Substitutions in a minibinder against a Pseudomonas GGDEF domain-containing protein

The target, a GGDEF domain-containing protein from Pseudomonas, was represented by this sequence: MFDQVISLESGRDVLTRLLNRRCLQSVMLRELNYLRRNESFLSVLTIDIDSFKFINDSYGHAVGDEVIKRVATLVSESVRGGDYVFRLGGEEFLVVLVEASEIPARRVAEKICRRVQKEIISINDGRSISVTVSIGVAEYDGHPDYTRLLKASDAALYVAKSNGRNQVVVSSSLHVN

The starting design was a 63-residue minibinder: SVEWIKGFSDDEAQLVYDLLMLALEQSRARKAPGAGEVRQNAVELQAFLKAEGFKVFFREIPQ

Here is the predicted structure of the unmutated complex.
């Protein structure tokens, strides 16, 4: 059943062929159950394309779609076959890094951030554009509600964007109280 | 926009607030060119969390 869900067209984003939001719960529940039984690590990356509204407004939605596809390719090339890459909607991606704690997860996030920054994206009218991403990183902390992990990654992403974009923030390294 | 926080619990909202306030503190300490924008984002987040009734420990936002 799980393998059928992630292989079905209804579980895939039409534009990027990445997993879509419909697969997210199944993936998270399966991987966290495995992790608990095997005392392993898991981390997530929440990725947003910086200033994506500006790209659509300046170049049109067809160019925005090309940017999304190129970023999806770069993200997919930056992770291992056992990891999961989702497009959650619009310009937002989620990566689930299996068997990865905070340090290796941050390294993957930094690699993605730098690769996107360096990528020159050719668009249909012969011009080229560059984009950046902001990334929030969170390591699973054992809490039974996995959405807490996703919210921690979302919080880190928000701070990355608020702190100037084109950067990685790790939620577990920024503590108060 | 901070509307995405509406479904958070108080401790999840506290995390968002604490992370942004730390970023503000670090940005001011480095005298980063974007420190004013981080401050503005902190002001907006604080106002939103208060208006929504989140039980968060708020700090004074420096001028």
């Amino acid at each position: 059943m799980f393998d059928q869900v992630i292989s079905l067209e209804s579980g895939r984003d039409v534009l990027t062929r990445l997993l879509n939001r419909r697969c997210l719960q199944s993936v998270m529940l399966r991987e966290l159950n495995y992790l608990r039984r095997n005392e392993s690590f898991l981390s997530v990356l929440t990725i947003d394309i910086d200033s994506f509204k500006f790209i659509n407004d300046s170049y049109g939605h067809a160019v925005g779609d090309e940017v999304i596809k190129r970023v999806a390719t770069l993200v997919s090339e930056s992770v291992r076959g056992g990891d999961y890459v989702f497009r959650l909607g619009g310009e937002e991606f989620l990566v689930v890094l299996v068997e990865a704690s905070e340090i290796p997860a941050r390294r993957v996030a930094e690699k993605i951030c730098r690769r996107v920054q360096k990528e020159i994206i050719s668009i249909n009218d012969g011009r080229s554009i560059s984009v950046t991403v902001s990334i929030g990183v969170a390591e699973y902390d054992g809490h039974p509600d996995y959405t807490r992990l996703l919210k921690a990654s979302d919080a880190a992403l928000y701070v990355a964007k608020s702190n100037g974009r084109n950067q990685v923030v790790v939620s577990s390294s920024l503590h108060v109280n | 926009s901070v509307e995405w926080i509406k479904g958070f619990s108080d401790d999840e909202a506290q995390l968002v607030y604490d992370l942004l306030m730390l970023a503000l503190e670090q940005s001011r300490a480095r005298k980063a060119p974007g420190a004013g924008e981080v401050r503005q984002n902190a002001v907006e987040l604080q106002a939103f969390l208060k208006a929504e009734g989140f039980k968060v420990f708020f700090r004074e936002i420096p001028q």

The site centered on a helical stretch of the target from Arg148 to Asn163. The binder's first helix laid Leu15, Val16, Leu19 and Leu20 against a largely nonpolar surface formed by target Ala152, Ala155, Tyr158 and Val159. At one end, binder Asp11 and Glu12 formed salt bridges with target Arg148 and Lys151, respectively. At the other, the binder's second helix reached target Ser162 and Arg165.

All structures and outcomes here were computed rather than measured, with effects on binding predicted from modelled interfaces.

The first mutant combined W4S and D18N. Trp4, in the binder's N-terminal loop, had rested against target Asp154 and Tyr158, while Asp18 in the first helix had no consistent partner. The pair was predicted to bind worse than the start and could not be placed reliably on the target. Losing the large aromatic ring was a plausible cause, though the two substitutions were not separated.

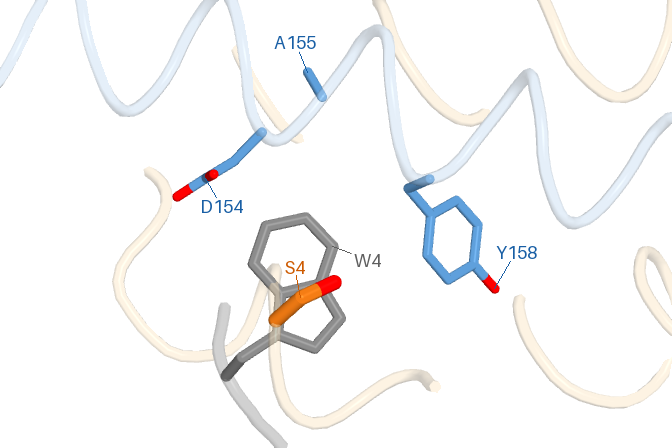
W4S near target Asp154, Ala155 and Tyr158, with the old side chain in gray, the new one in orange and target residues in blue. These views use one predicted model apiece and draw its polar contacts as dashes; some don't hold up in repeat predictions, and the text doesn't count them.

Next, L15F was paired with V38H. Binder Leu15 had covered target Ala152 and Ala155, and Val38 in the second helix had only grazed target Ser162 and Asn163. Together they were expected to hurt. No dependable binding arrangement emerged to show which larger side chain was responsible.

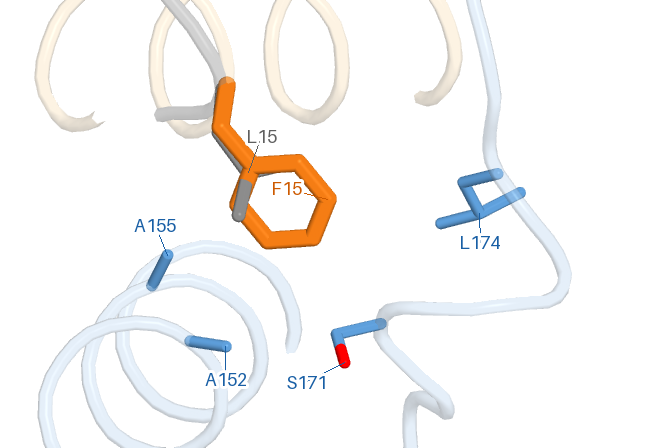
L15F, overlaid on the earlier design's pose, with target Ala152, Ala155, Ser171 and Leu174.

E12R reversed the charge of binder Glu12, which had lain against target Lys151 and formed a salt bridge with it. This was predicted to be deleterious, and the binder's position became uncertain. An arginine would probably be repelled by the positive charges of target Lys151 and nearby Arg148.

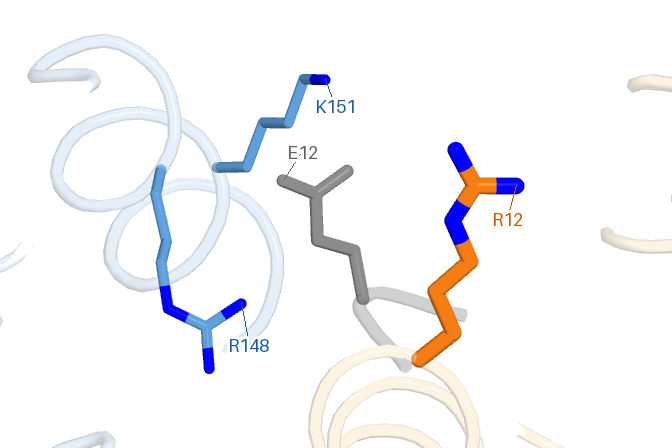
E12R, overlaid on the earlier design's pose, with target Arg148 and Lys151.

W4A reduced the binder tryptophan that met target Asp154 and Tyr158 to a methyl side chain. The mutant was predicted to bind worse than the start. It yielded no trustworthy complex, suggesting that alanine was too small to hold the loop against this part of the target.

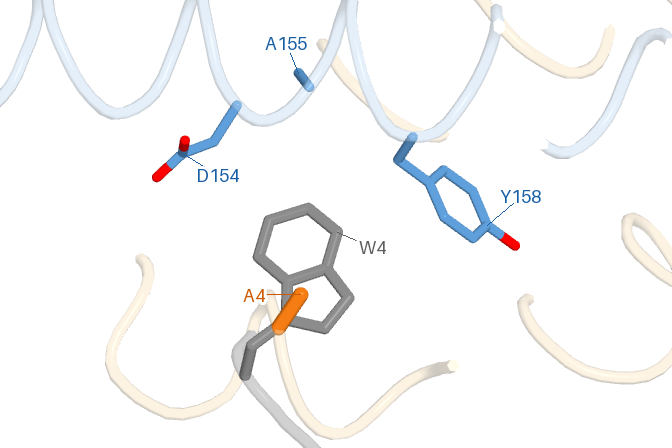
W4A, overlaid on the earlier design's pose, with target Asp154, Ala155 and Tyr158.

E12Q and L22Y changed two places along the first helix, where Glu12 had paired with target Lys151 and Leu22 had touched target Leu174. The combination was expected to hurt, so the start remained the best design so far. Its contacts could not be established. Glutamine cannot form a salt bridge, which offered one explanation, but the bulkier tyrosine may also have mattered.

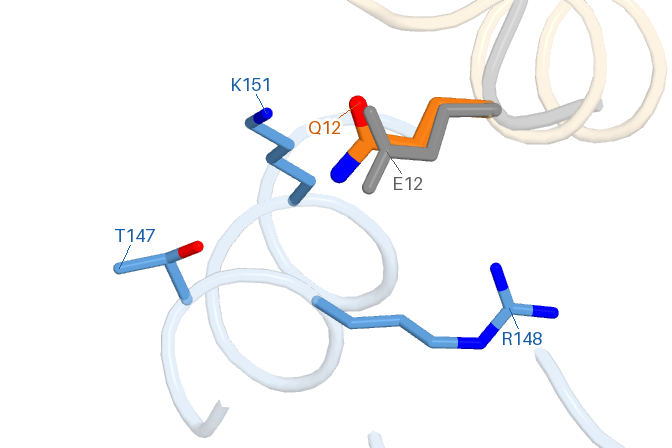
E12Q, overlaid on the earlier design's pose, with target Thr147, Arg148 and Lys151.

G34N added a side chain at a binder loop position that had made no lasting contact with the target. It was predicted to be beneficial and was carried forward. Asn34 formed a hydrogen bond to the backbone of target Asn163, and binder Glu12 gained a salt bridge with target Arg148. The short amide probably supplied an extra anchor at the polar edge of the site.

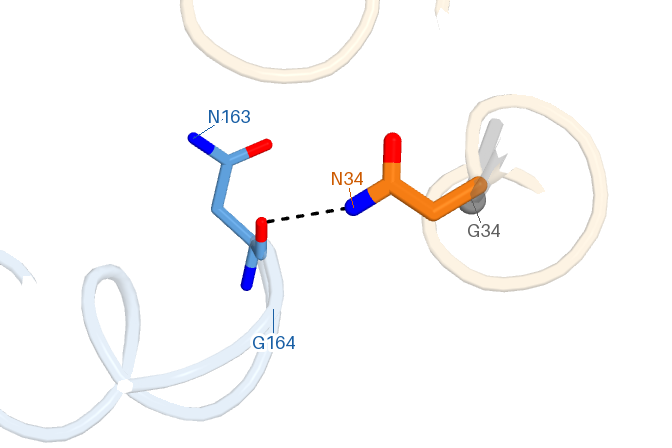
G34N with target Asn163 and Gly164.

On that background, W4F put a smaller aromatic ring in place of the tryptophan lying against target Asp154 and Tyr158. Predicted binding was far worse, and the mutant was set aside. It had no well-defined position on the target. The loop may have needed the larger ring in this particular sequence, but there were no contacts to confirm that.

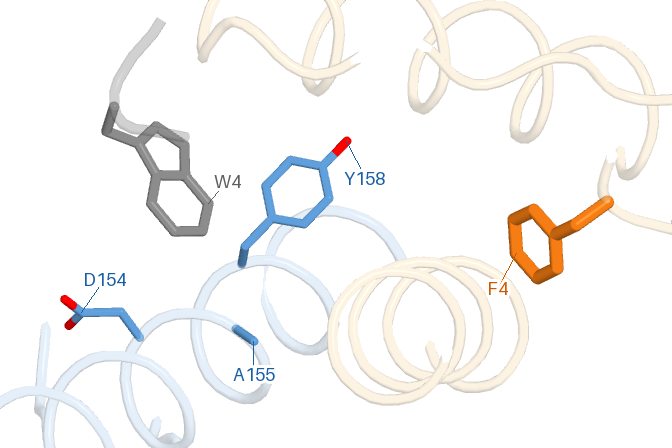
W4F, overlaid on the earlier design's pose, with target Asp154, Ala155 and Tyr158.

V2L lengthened a side chain in the binder's N-terminal loop that had leaned on target Tyr158. The substitution was expected to help, and it joined G34N in the best design so far. Leu2 kept the same partner, while binder Trp4 now also reached target Ala155. Leucine's longer reach may have seated the loop more snugly around the tyrosine ring.

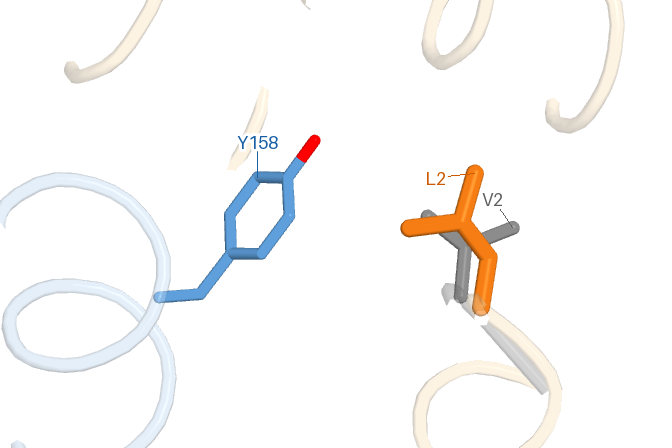
V2L with target Tyr158.

S27A removed the hydroxyl from a first-helix serine that had only brushed target Asn163. This mutant was predicted to bind better and was kept. Ala27 made no consistent contact, so the interface did not explain the gain. Alanine favors helices more than serine does and may have steadied the binder itself.

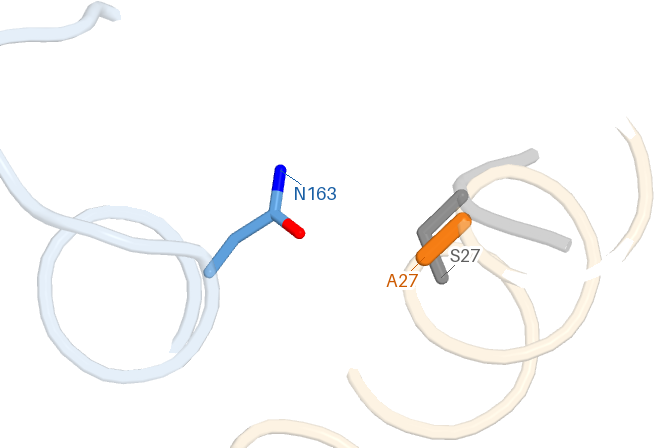
S27A with target Asn163.

W4F was then combined with K31G. Binder Trp4 had been touching target Asp154, Ala155 and Tyr158, whereas Lys31 sat in a binder loop with no regular target partner. The pair was predicted to be beneficial, and both substitutions were carried forward. Phe4 retained contact with target Asp154 and Tyr158, and Gly31 did not engage the target, leaving the gain unexplained by contacts. Since W4F alone had fared badly earlier, its effect apparently depended on context. Glycine may have eased a turn, or V2L and S27A may have made the smaller ring acceptable.

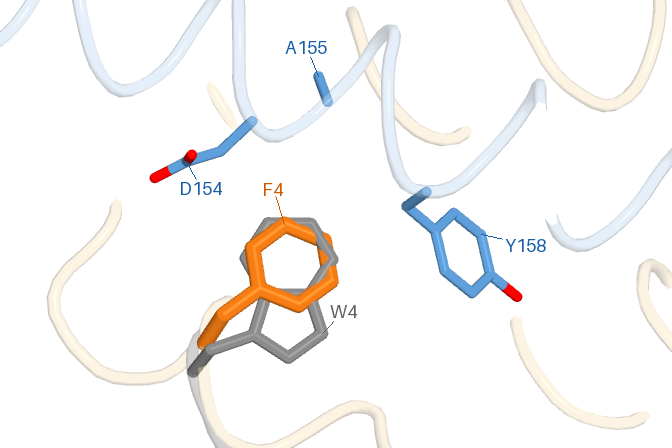
W4F with target Asp154, Ala155 and Tyr158.

L20I and A27Q both altered the first helix. Leu20 had been lying against target Tyr158 and Val159, and Ala27 now just reached target Asn163. The mutant was predicted to bind far worse than the best design so far and could not be positioned with confidence. Either the altered branching at position 20 or the longer side chain at 27 could have disturbed the fit.

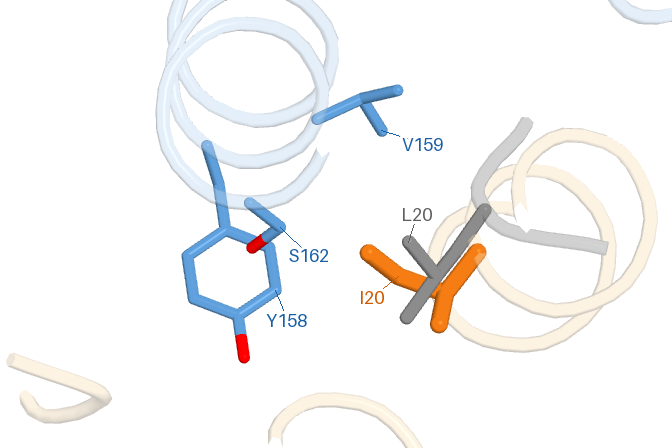
L20I with target Tyr158, Val159 and Ser162.

F4I exchanged the binder ring that met target Asp154 and Tyr158 for a branched aliphatic side chain. It was expected to hurt substantially. Ile4 touched only target Asp154, while binder Leu19 lost target Ala155 and binder Leu20 lost target Tyr158. New contacts from binder Ile5 to target Tyr158 and binder Val38 to target Asn163 did not compensate. A flat ring at position 4 seemed to support the packing of the neighboring helix as well as its own loop.

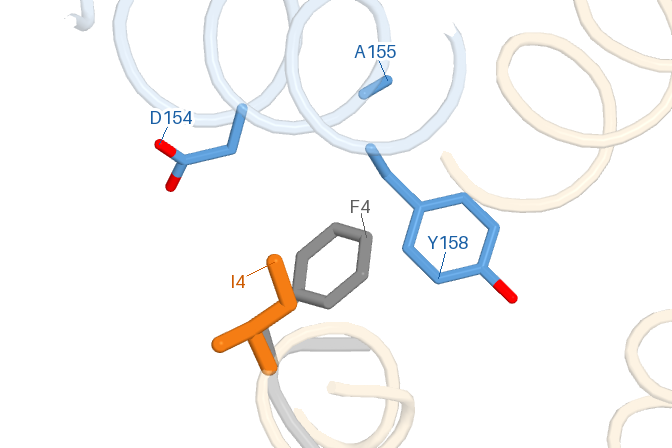
F4I with target Asp154, Ala155 and Tyr158.

L22D introduced a short acidic side chain where binder Leu22 had contacted target Ser173 and Leu174. The change was predicted to be roughly neutral, and leucine stayed. Asp22 made only glancing contact with target Leu174, which suggested that packing at this peripheral position contributed little.

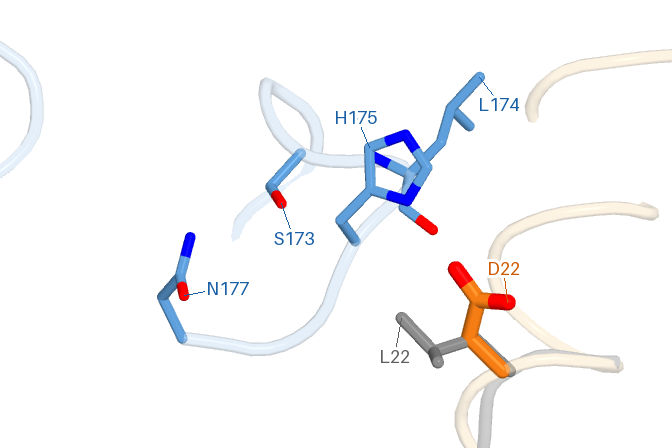
L22D with target Ser173, Leu174, His175 and Asn177.

Another mutant joined E12S with L15Y. Binder Glu12 had held its salt bridge to target Lys151, and binder Leu15 had sat over target Ala152 and Ala155. The pair was predicted to be strongly deleterious, with no reliable bound arrangement. Loss of the charge and crowding by the tyrosine were both plausible causes.

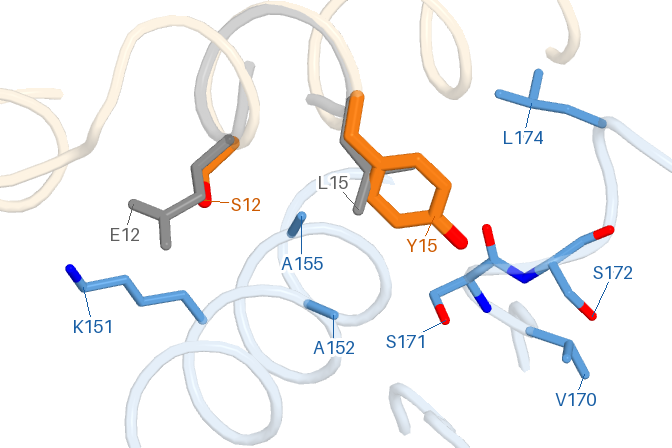
L15Y and E12S, overlaid on the earlier design's pose, with target Lys151, Ala152, Ala155, Val170, Ser171, Ser172 and Leu174.

F8E placed an acid in the binder's N-terminal loop, where Phe8 had lain along target Lys151. Binding was predicted to be much worse, and the binder's placement was unresolved. Although glutamate can pair with lysine's charged tip, it probably could not replace a ring packed against the lysine's long hydrocarbon stem.

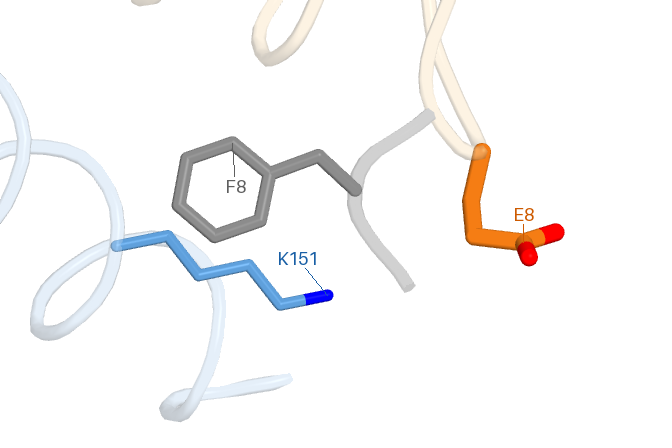
F8E, overlaid on the earlier design's pose, with target Lys151.

L20I was next made alone, changing the shape of the binder side chain that met target Tyr158 and Val159. It was expected to hurt greatly, so the earlier loss had not required A27Q. Ile20 kept contact with the valine but lost the tyrosine. Isoleucine branches closer to the backbone than leucine and apparently could not span both.

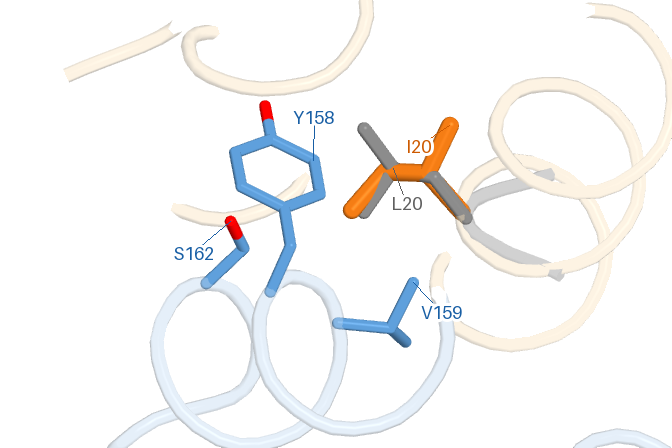
L20I with target Tyr158, Val159 and Ser162.

L20G removed that same side chain from between target Tyr158 and Val159. This too was predicted to be strongly deleterious. Gly20 scarcely reached target Val159, although binder Phe4 picked up target Ala155. Glycine probably left a gap in the nonpolar interface and may also have loosened the helix.

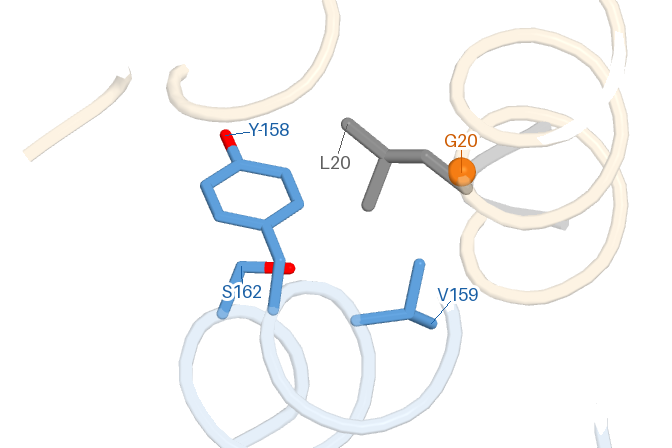
L20G with target Tyr158, Val159 and Ser162.

L15F, now on its own, enlarged the binder residue covering target Ala152 and Ala155. The mutant was predicted to bind far worse. Phe15 kept both alanines and added target Ser171 and Leu174, and binder Val38 met target Asn163. However, binder Leu19 lost target Ser171 and binder Ala23 lost target Asn163. The ring may have made its new contacts by displacing the rest of the helix.

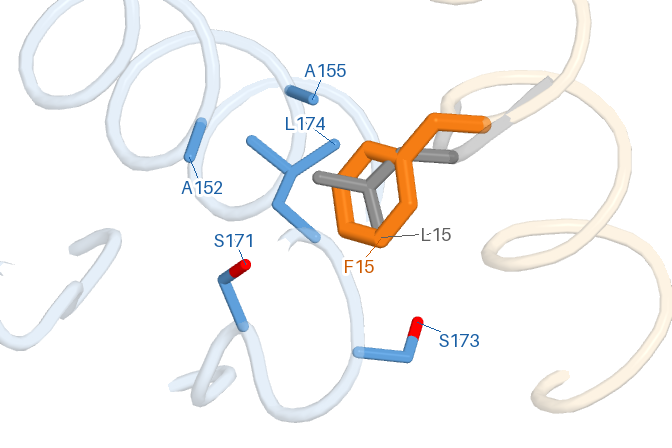
L15F with target Ala152, Ala155, Ser171, Ser173 and Leu174.

The best design overall carried V2L, W4F, S27A, K31G and G34N. It was predicted to bind far better than the start, with a confidently modelled interface, and had this sequence: SLEFIKGFSDDEAQLVYDLLMLALEQARARGAPNAGEVRQNAVELQAFLKAEGFKVFFREIPQ

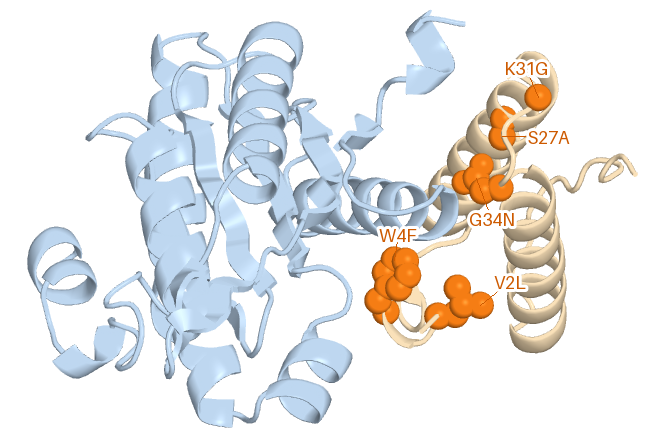
The whole final complex, with the target in pale blue, the binder in pale orange and the side chains that differ from the start as orange spheres.

Against this target, the predictions favored a closely fitted aliphatic helix face over target Ala152, Ala155, Tyr158 and Val159. Leucine was preferred at binder positions 15 and 20, alongside Val16 and Leu19, which were never varied. In the binder's N-terminal loop, they favored leucine at 2 and an aromatic ring at 4 against target Tyr158, with the choice of ring apparently depending on the surrounding sequence. Target Lys151 was best served by both the ring of binder Phe8 and the negative charge of binder Glu12. At the other end, binder Asn34 and the unvaried Asn41 supplied hydrogen bonds to the target backbone, alanine was preferred to serine at binder position 27, and position 22 tolerated an acid. The changes to avoid in the binder were small or nonaromatic residues at 4, an acid at 8, a positive charge at 12, aromatic bulk at 15, and isoleucine or glycine at 20.